# An antibody Fv against a SitI3 family protein

The target is a SitI3 family protein from Paenibacillus, possibly a single domain of it. The binding site spans part of its strands and the neighbouring loops.

Target sequence: MRIDETIGQLGFSIALIDTSDNPFGYESKFLSSDFKYNQSLNFRLDNDWDSIEGTKNILMVVFDIIDSTDSNFLFLHNDNECFYRVGGFLKINNEEGFWNRAEYRTFIETRDYQEMQ

Starting heavy and light variable domains: VH: EVQLVESGGGLVQPGGSLRLSCAASEFTVNDYLISWVRQAPGKGLEWVSVIWPDGDTNYADSVKGRFTISRDSSKNTLYLQMNSLRAEDTAVYYCARPSNVPGFEYWGQGTLVTVSS VL: DIQMTQPPSPLFASVGDRVTITCRASQSIRTRLAWYQQKPGKAPKLLIYKASKLHSGVPSRFSGSGSETEFTLTISSLQPDDFATYYCQQSKKPPFTFGQGTKVEIK

This is the structural model for those sequences.
Amino acid sequence: MRIDETIGQLGFSIALIDTSDNPFGYESKFLSSDFKYNQSLNFRLDNDWDSIEGTKNILMVVFDIIDSTDSNFLFLHNDNECFYRVGGFLKINNEEGFWNRAEYRTFIETRDYQEMQ
Amino acid sequence: EVQLVESGGGLVQPGGSLRLSCAASEFTVNDYLISWVRQAPGKGLEWVSVIWPDGDTNYADSVKGRFTISRDSSKNTLYLQMNSLRAEDTAVYYCARPSNVPGFEYWGQGTLVTVSS
Amino acid sequence: DIQMTQPPSPLFASVGDRVTITCRASQSIRTRLAWYQQKPGKAPKLLIYKASKLHSGVPSRFSGSGSETEFTLTISSLQPDDFATYYCQQSKKPPFTFGQGTKVEIK
Repeated sequence: MRIDETIGQLGFSIALIDTSDNPFGYESKFLSSDFKYNQSLNFRLDNDWDSIEGTKNILMVVFDIIDSTDSNFLFLHNDNECFYRVGGFLKINNEEGFWNRAEYRTFIETRDYQEMQ
Repeated sequence: EVQLVESGGGLVQPGGSLRLSCAASEFTVNDYLISWVRQAPGKGLEWVSVIWPDGDTNYADSVKGRFTISRDSSKNTLYLQMNSLRAEDTAVYYCARPSNVPGFEYWGQGTLVTVSS
Repeated sequence: DIQMTQPPSPLFASVGDRVTITCRASQSIRTRLAWYQQKPGKAPKLLIYKASKLHSGVPSRFSGSGSETEFTLTISSLQPDDFATYYCQQSKKPPFTFGQGTKVEIK
């Protein structure tokens, strides 16, 4: 499914990729073992758009999706593993300072989460 | 089907040590948040400890510094190392795991620990 | 730490009764509350998650309500299989504390 008619309004395009045939997971530095998934939702920022605004709009869509389902998730921003949800428990990784931006942090502050120690 | 099987319970003197095991099947022990929960005879449930998919741990104040939760992925087993045991640690010990929702769906049958002279 | 309080046990009831069990949190947990049923010699069984969501396979006579600090488990028409002890547990943050339990006994 393709949803990139939003790029002119939100500054990104979306691709949904079915990975059910791939028995390998994502090799995570954040998690203790590989993250296994059967779908990937890939966001690509418009190069001409402000990257902070585009990322904020991505997070808005991401958290809308997360709120609509009980699935497990791992979210990456440029290979930085920013958060996961497993078993309904949201945990964030701020090793690289991704969540220091107020524009991004607002999305987790309205939710119950724990921060990686 | 997902299964959790506790073992290692028994009779131990105060000040002694004991290691409990929780063998997991049909899922990888590192992929989920897993807790130890205990229940003293005739009493209510008491949460003891958790290990997160990222390896972070939390403990109840009553066991902090004496108990250590850990995992061995090669054996797909969760452990609870219990040191400096006290009479009030006498309980049935369960391991428990959520499904995709924030509630513990899967429980073992429990293993009894008795701390008595 | 978040303390979870349930009323003193036991609660006496007859088959067919509408049974209501309450749970209070010492601070807001939004809707991060689970209800469990436990029978003697058995592990707890998850009934309700997120305060009001019925877990798969649980009879529809069970329901949950509430948010923030006040929560209720309701059994609309008590059945013989429902005589048990019921626990609430908060899932907002560790320690993931339980209430003391409410035992439903035959009147």

Residues are numbered sequentially along each chain. All structures here are computed models, and every binding outcome is predicted from them rather than measured.

In the starting complex, both antibody chains gather around target F89. Heavy CDR-H2 lies across target Y84, V86 and K91, while the light chain brings positive charges to target D70 and D112.

## Around target K91 and F89

The predicted verdict on heavy D54A with heavy P102H is greatly reduced binding. Heavy D54, in CDR-H2, hydrogen-bonds to target Y84 and forms a salt bridge with K91, and alanine can do neither. Heavy P102, in CDR-H3, rests against target G88 and F89, where histidine may be too bulky. The mutant cannot be placed reliably on the target, and either substitution could be responsible.

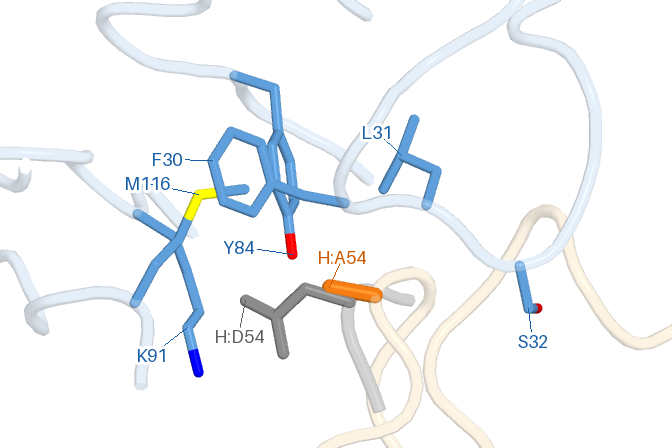
Heavy D54A near target S32, Y84 and K91, with the old side chain gray, the new one orange and target residues blue. Throughout, dashed lines are the polar contacts of just the one model drawn; the text follows the consensus of the predictions, so the two can differ.

Heavy L33A with heavy N100W is flagged as probably far looser than the starting design. Heavy L33, in CDR-H1, touches target F89, while heavy N100 lies against D70 and makes a backbone hydrogen bond with G88. No dependable complex emerges. Alanine may leave a hollow beside F89, and tryptophan may crowd the CDR-H3 contact.

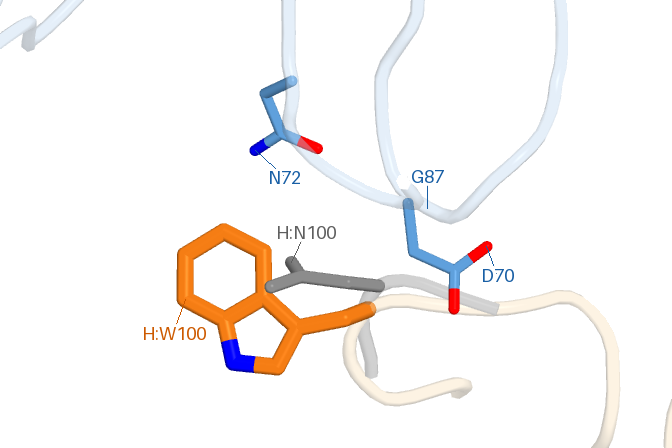
Heavy N100W beside target D70, N72 and G87.

Next comes heavy N58R with light S91R, and the result is predicted to be a much looser binder than the start. Heavy N58 only grazes target Q117, but light S91, in CDR-L3, sits against F89. The mutant's position is uncertain, though a long, charged arginine plausibly fits badly where a small serine meets the ring.

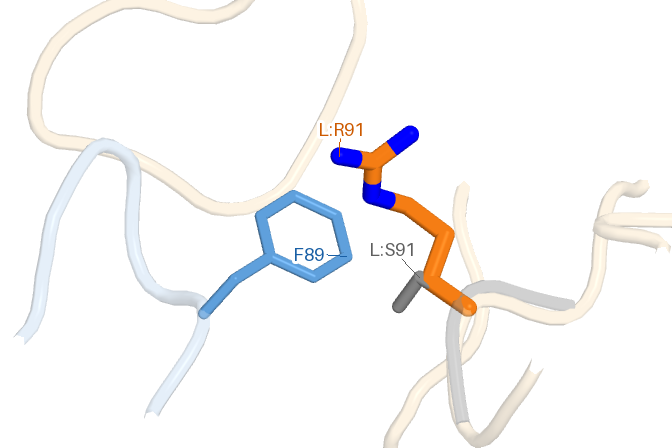
Light S91R near target F89, with the mutant laid onto the earlier design's pose.

Against the starting design, heavy S99K with light R32N likely ties on binding. Heavy position 99 just brushes target G87 with either side chain. In CDR-L1, light N32 gives up arginine's hydrogen bond to the target G88 backbone and makes one to D112. Elsewhere, heavy G55 gains a hydrogen bond to target S32, while contacts from heavy N30 and light S91 disappear, as does the salt bridge from light K50 to target D70. Gains and losses may cancel, and the starting design is retained.

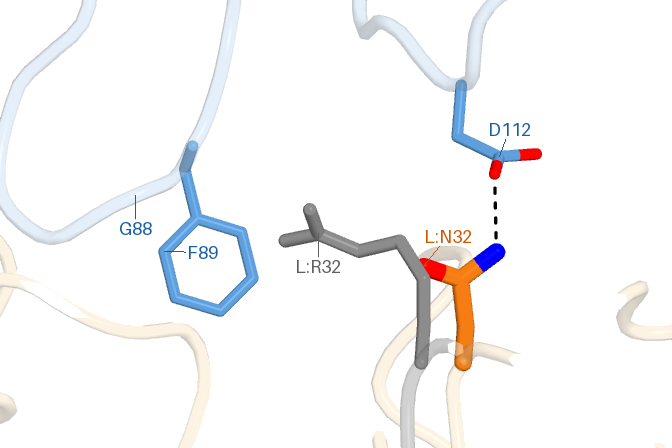
Light R32N among target G88, F89 and D112.

For heavy D56Y with light S91M, the computed verdict is sharply reduced binding. Heavy D56 forms a salt bridge with target K91 and a hydrogen bond to the Q117 backbone. Tyrosine removes that charge, while methionine adds bulk beside target F89. Without a trustworthy model of the complex, both remain possible causes.

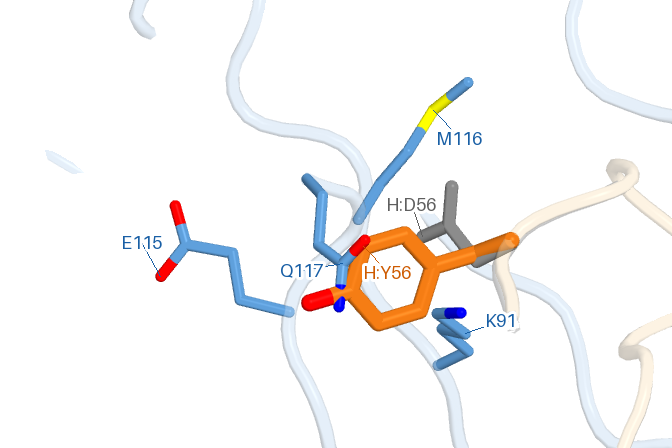
Heavy D56Y near target K91 and Q117, with the mutant superimposed on the earlier design's pose.

## The heavy loops along target Y84 and V86

Heavy P53I with light R32G is flagged as probably tighter than the starting design. Heavy I53 keeps proline's contacts with target Y84 and V86 and its backbone hydrogen bonds to S32, and also reaches L31. A branched hydrocarbon seems well suited to this nonpolar patch. Light G32 loses the bond to target G88 and scarcely meets D112, and light S91 eases away from F89. The added packing is a plausible source of the gain, although neither substitution is tested alone. Both are carried forward.

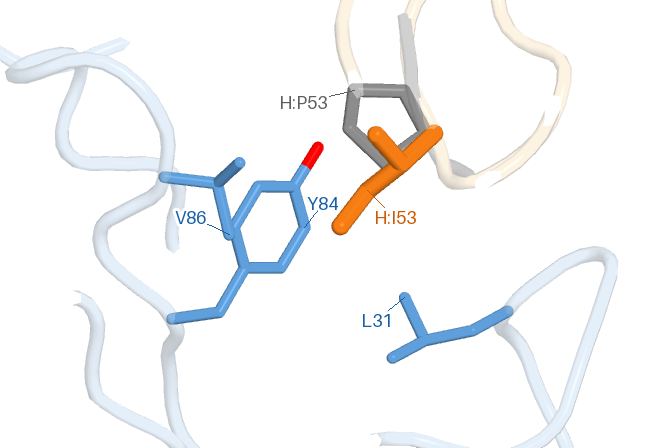
Heavy P53I against target L31, Y84 and V86.

With heavy Y32G, light S91N and light K93L, the mutant is expected to bind more loosely than the best design so far. Glycine leaves almost no contact with target V86. Light N91 meets F89 more fully than serine does, and light position 93 stays marginal to Q114. Meanwhile, heavy N100 and V101 lose target D70, and the backbone bond to G88 breaks. Removing the tyrosine may deprive CDR-H3 of support, but the light substitutions could also contribute.

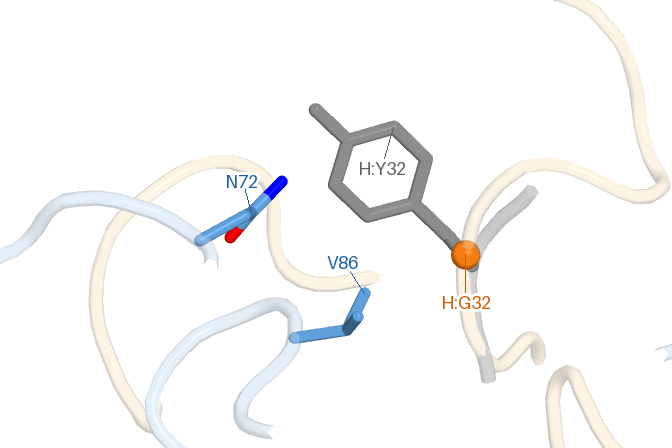
Heavy Y32G near target N72 and V86.

Against the best design so far, heavy D56R, heavy P102G and light S91L together likely lose heavily on binding. Arginine puts a positive charge where aspartate pairs with target K91. Glycine removes the proline ring from target G88 and F89, and leucine enlarges light position 91. Any of these could matter, and the modelling settles on no reliable arrangement.

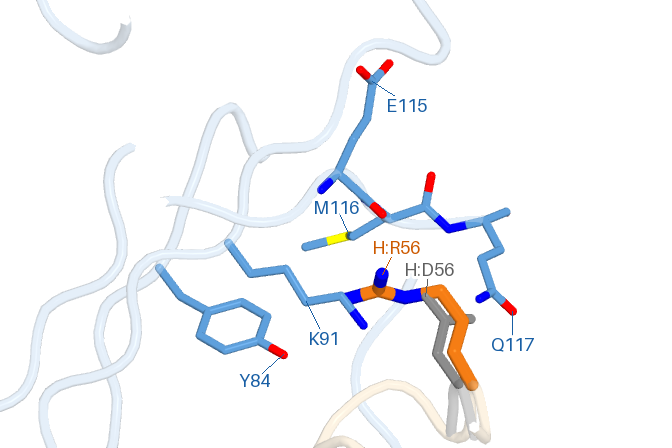
Heavy D56R near target Y84, K91 and Q117, with the mutant laid onto the earlier design's pose.

The predicted verdict on heavy I53L with heavy D56Y is much weaker binding. Leucine keeps the nonpolar character that faces target L31, Y84 and V86, but branches differently. Tyrosine again removes a charge partner of target K91, and again the complex is uncertain. Because D56Y has already appeared in a large predicted loss, this mutant says little about leucine itself.

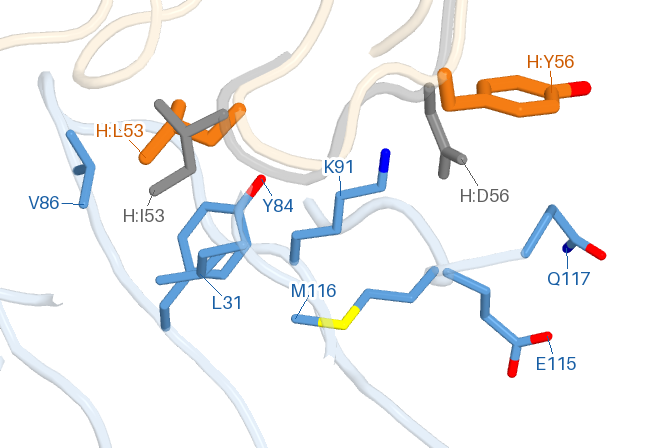
Heavy I53L and heavy D56Y with target L31, Y84, V86, K91 and Q117.

## The target D112 loop and the heavy-chain flank

Light K92S with light F96W is flagged as probably tighter than the best design so far. Light S92 replaces lysine's salt bridge to target D112 with a short-reaching hydrogen bond, and the backbone bond to Q114 goes. Light W96 meets target F89 as phenylalanine does, but offers a broader aromatic face. Better coverage of F89 may explain the gain, or serine may fit more easily beside D112. Both CDR-L3 substitutions are kept.

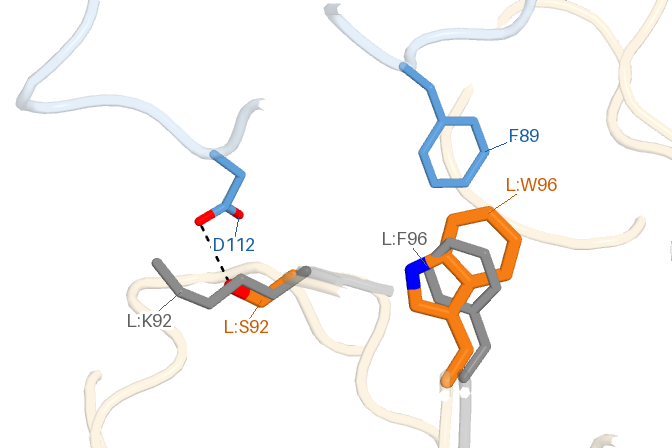
Light K92S and light F96W beside target D112 and F89.

The next mutant combines heavy N30D, heavy Y32I and light H55Q, and is predicted to be a tighter binder than the best design so far. Heavy D30 touches target S32 just as asparagine does. Heavy I32 sits firmly against target V86, which the tyrosine by this stage only skims, along with N72. Light position 55 has no lasting target contact before or after. The snug meeting of aliphatic side chains is the most visible explanation, though its share is not isolated. All three substitutions are carried forward.

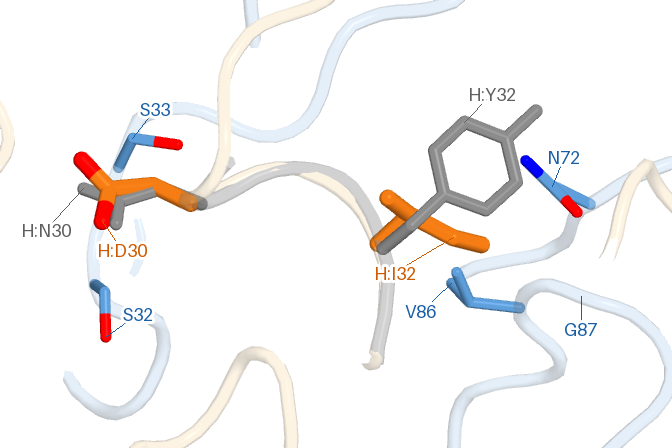
Heavy N30D and heavy Y32I near target S32, S33 and V86.

Against the best design so far, heavy W52M with light R30T likely loses on binding. Heavy W52 spans target F89, K91 and Q114, whereas methionine retains only K91. Light R30 lies along target T110 and R111, hydrogen-bonds to the backbone of E109 and T110, and forms a salt bridge with D112. Threonine manages only a hydrogen bond to D112. Both substitutions shrink the interface, so both may contribute.

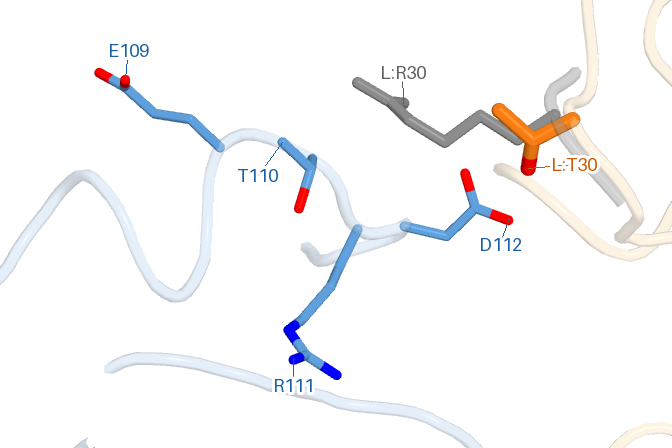
Light R30T beside target E109, T110, R111 and D112.

For heavy I32Y, heavy S99H and light R30E, the computed verdict is greatly reduced binding. The restored tyrosine still touches target V86, and histidine remains peripheral to G87. Light E30, however, loses arginine's network and sets a negative charge near target D112. Heavy N100 loses its backbone bond to target G88 and light S91 its contact with F89, though heavy D56 gains contact with K91. Repulsion could explain why this loss is larger than the one involving threonine, but the accompanying substitutions differ too.

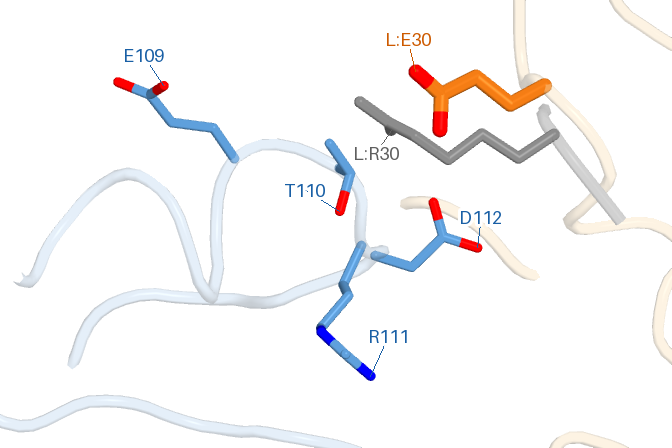
Light R30E beside target E109, T110, R111 and D112.

Heavy D54I with light S91N is flagged as probably far looser than the best design so far. Heavy I54 keeps contact with target Y84, K91 and M116 and adds L31, but forfeits aspartate's hydrogen bond and salt bridge. Target S32 also loses its backbone bonds with heavy I53 and its contact with heavy D30. Light N91 touches target F89 as serine does. Together with the alanine mutant, this suggests that extra nonpolar contact cannot replace the carboxylate at heavy position 54.

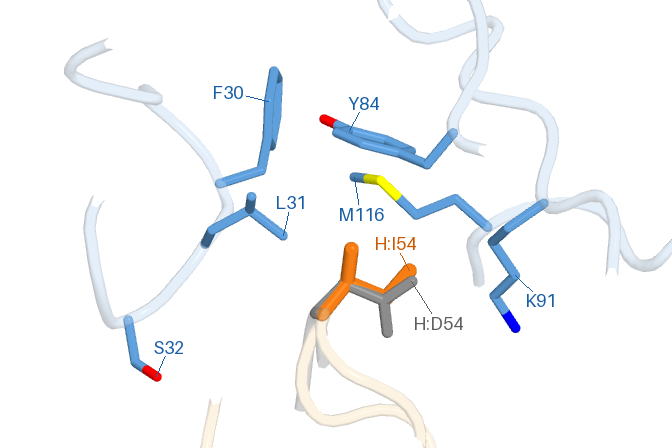
Heavy D54I among target L31, S32, Y84, K91 and M116.

## The interface as a whole

The best design overall carries heavy N30D, Y32I and P53I with light R32G, H55Q, K92S and F96W. It is predicted to bind far better than the start, and its interface is modelled with confidence.

Final sequences: VH: EVQLVESGGGLVQPGGSLRLSCAASEFTVDDILISWVRQAPGKGLEWVSVIWIDGDTNYADSVKGRFTISRDSSKNTLYLQMNSLRAEDTAVYYCARPSNVPGFEYWGQGTLVTVSS VL: DIQMTQPPSPLFASVGDRVTITCRASQSIRTGLAWYQQKPGKAPKLLIYKASKLQSGVPSRFSGSGSETEFTLTISSLQPDDFATYYCQQSSKPPWTFGQGTKVEIK

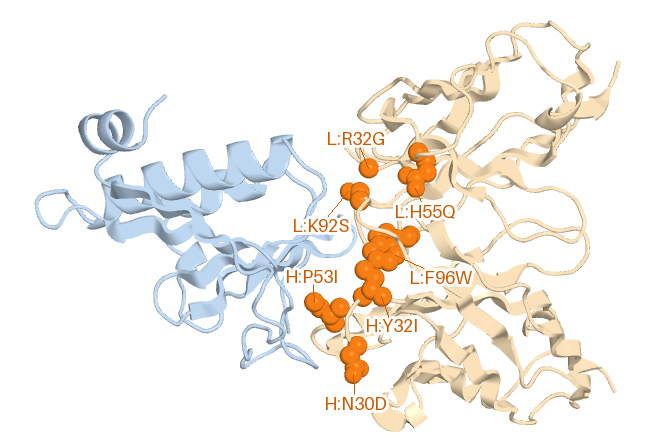
The whole final complex, with the target pale blue, the binder pale orange and side chains that differ from the start as orange spheres.

Every substitution is tested in company, so preferences at single positions are inferences. The predictions favor a nonpolar enclosure for target F89, built from heavy L33, W52, P98 and P102 and light W96. Branched aliphatic side chains at heavy positions 32 and 53 suit the surface around target V86, and heavy I53 and N100 supply backbone bonds to target S32 and G88.

Around this core, the predictions favor aspartates at heavy positions 54 and 56 facing target K91. The target D112 loop suits a long, positive arginine at light position 30, with a small hydrogen-bond donor at light position 92.

They disfavor removing those aspartates, placing an acid beside target D112, and trimming the side chains that cover F89 or V86. Light position 91 seems best left as serine, since every larger residue tried there belongs to a mutant with weaker predicted binding.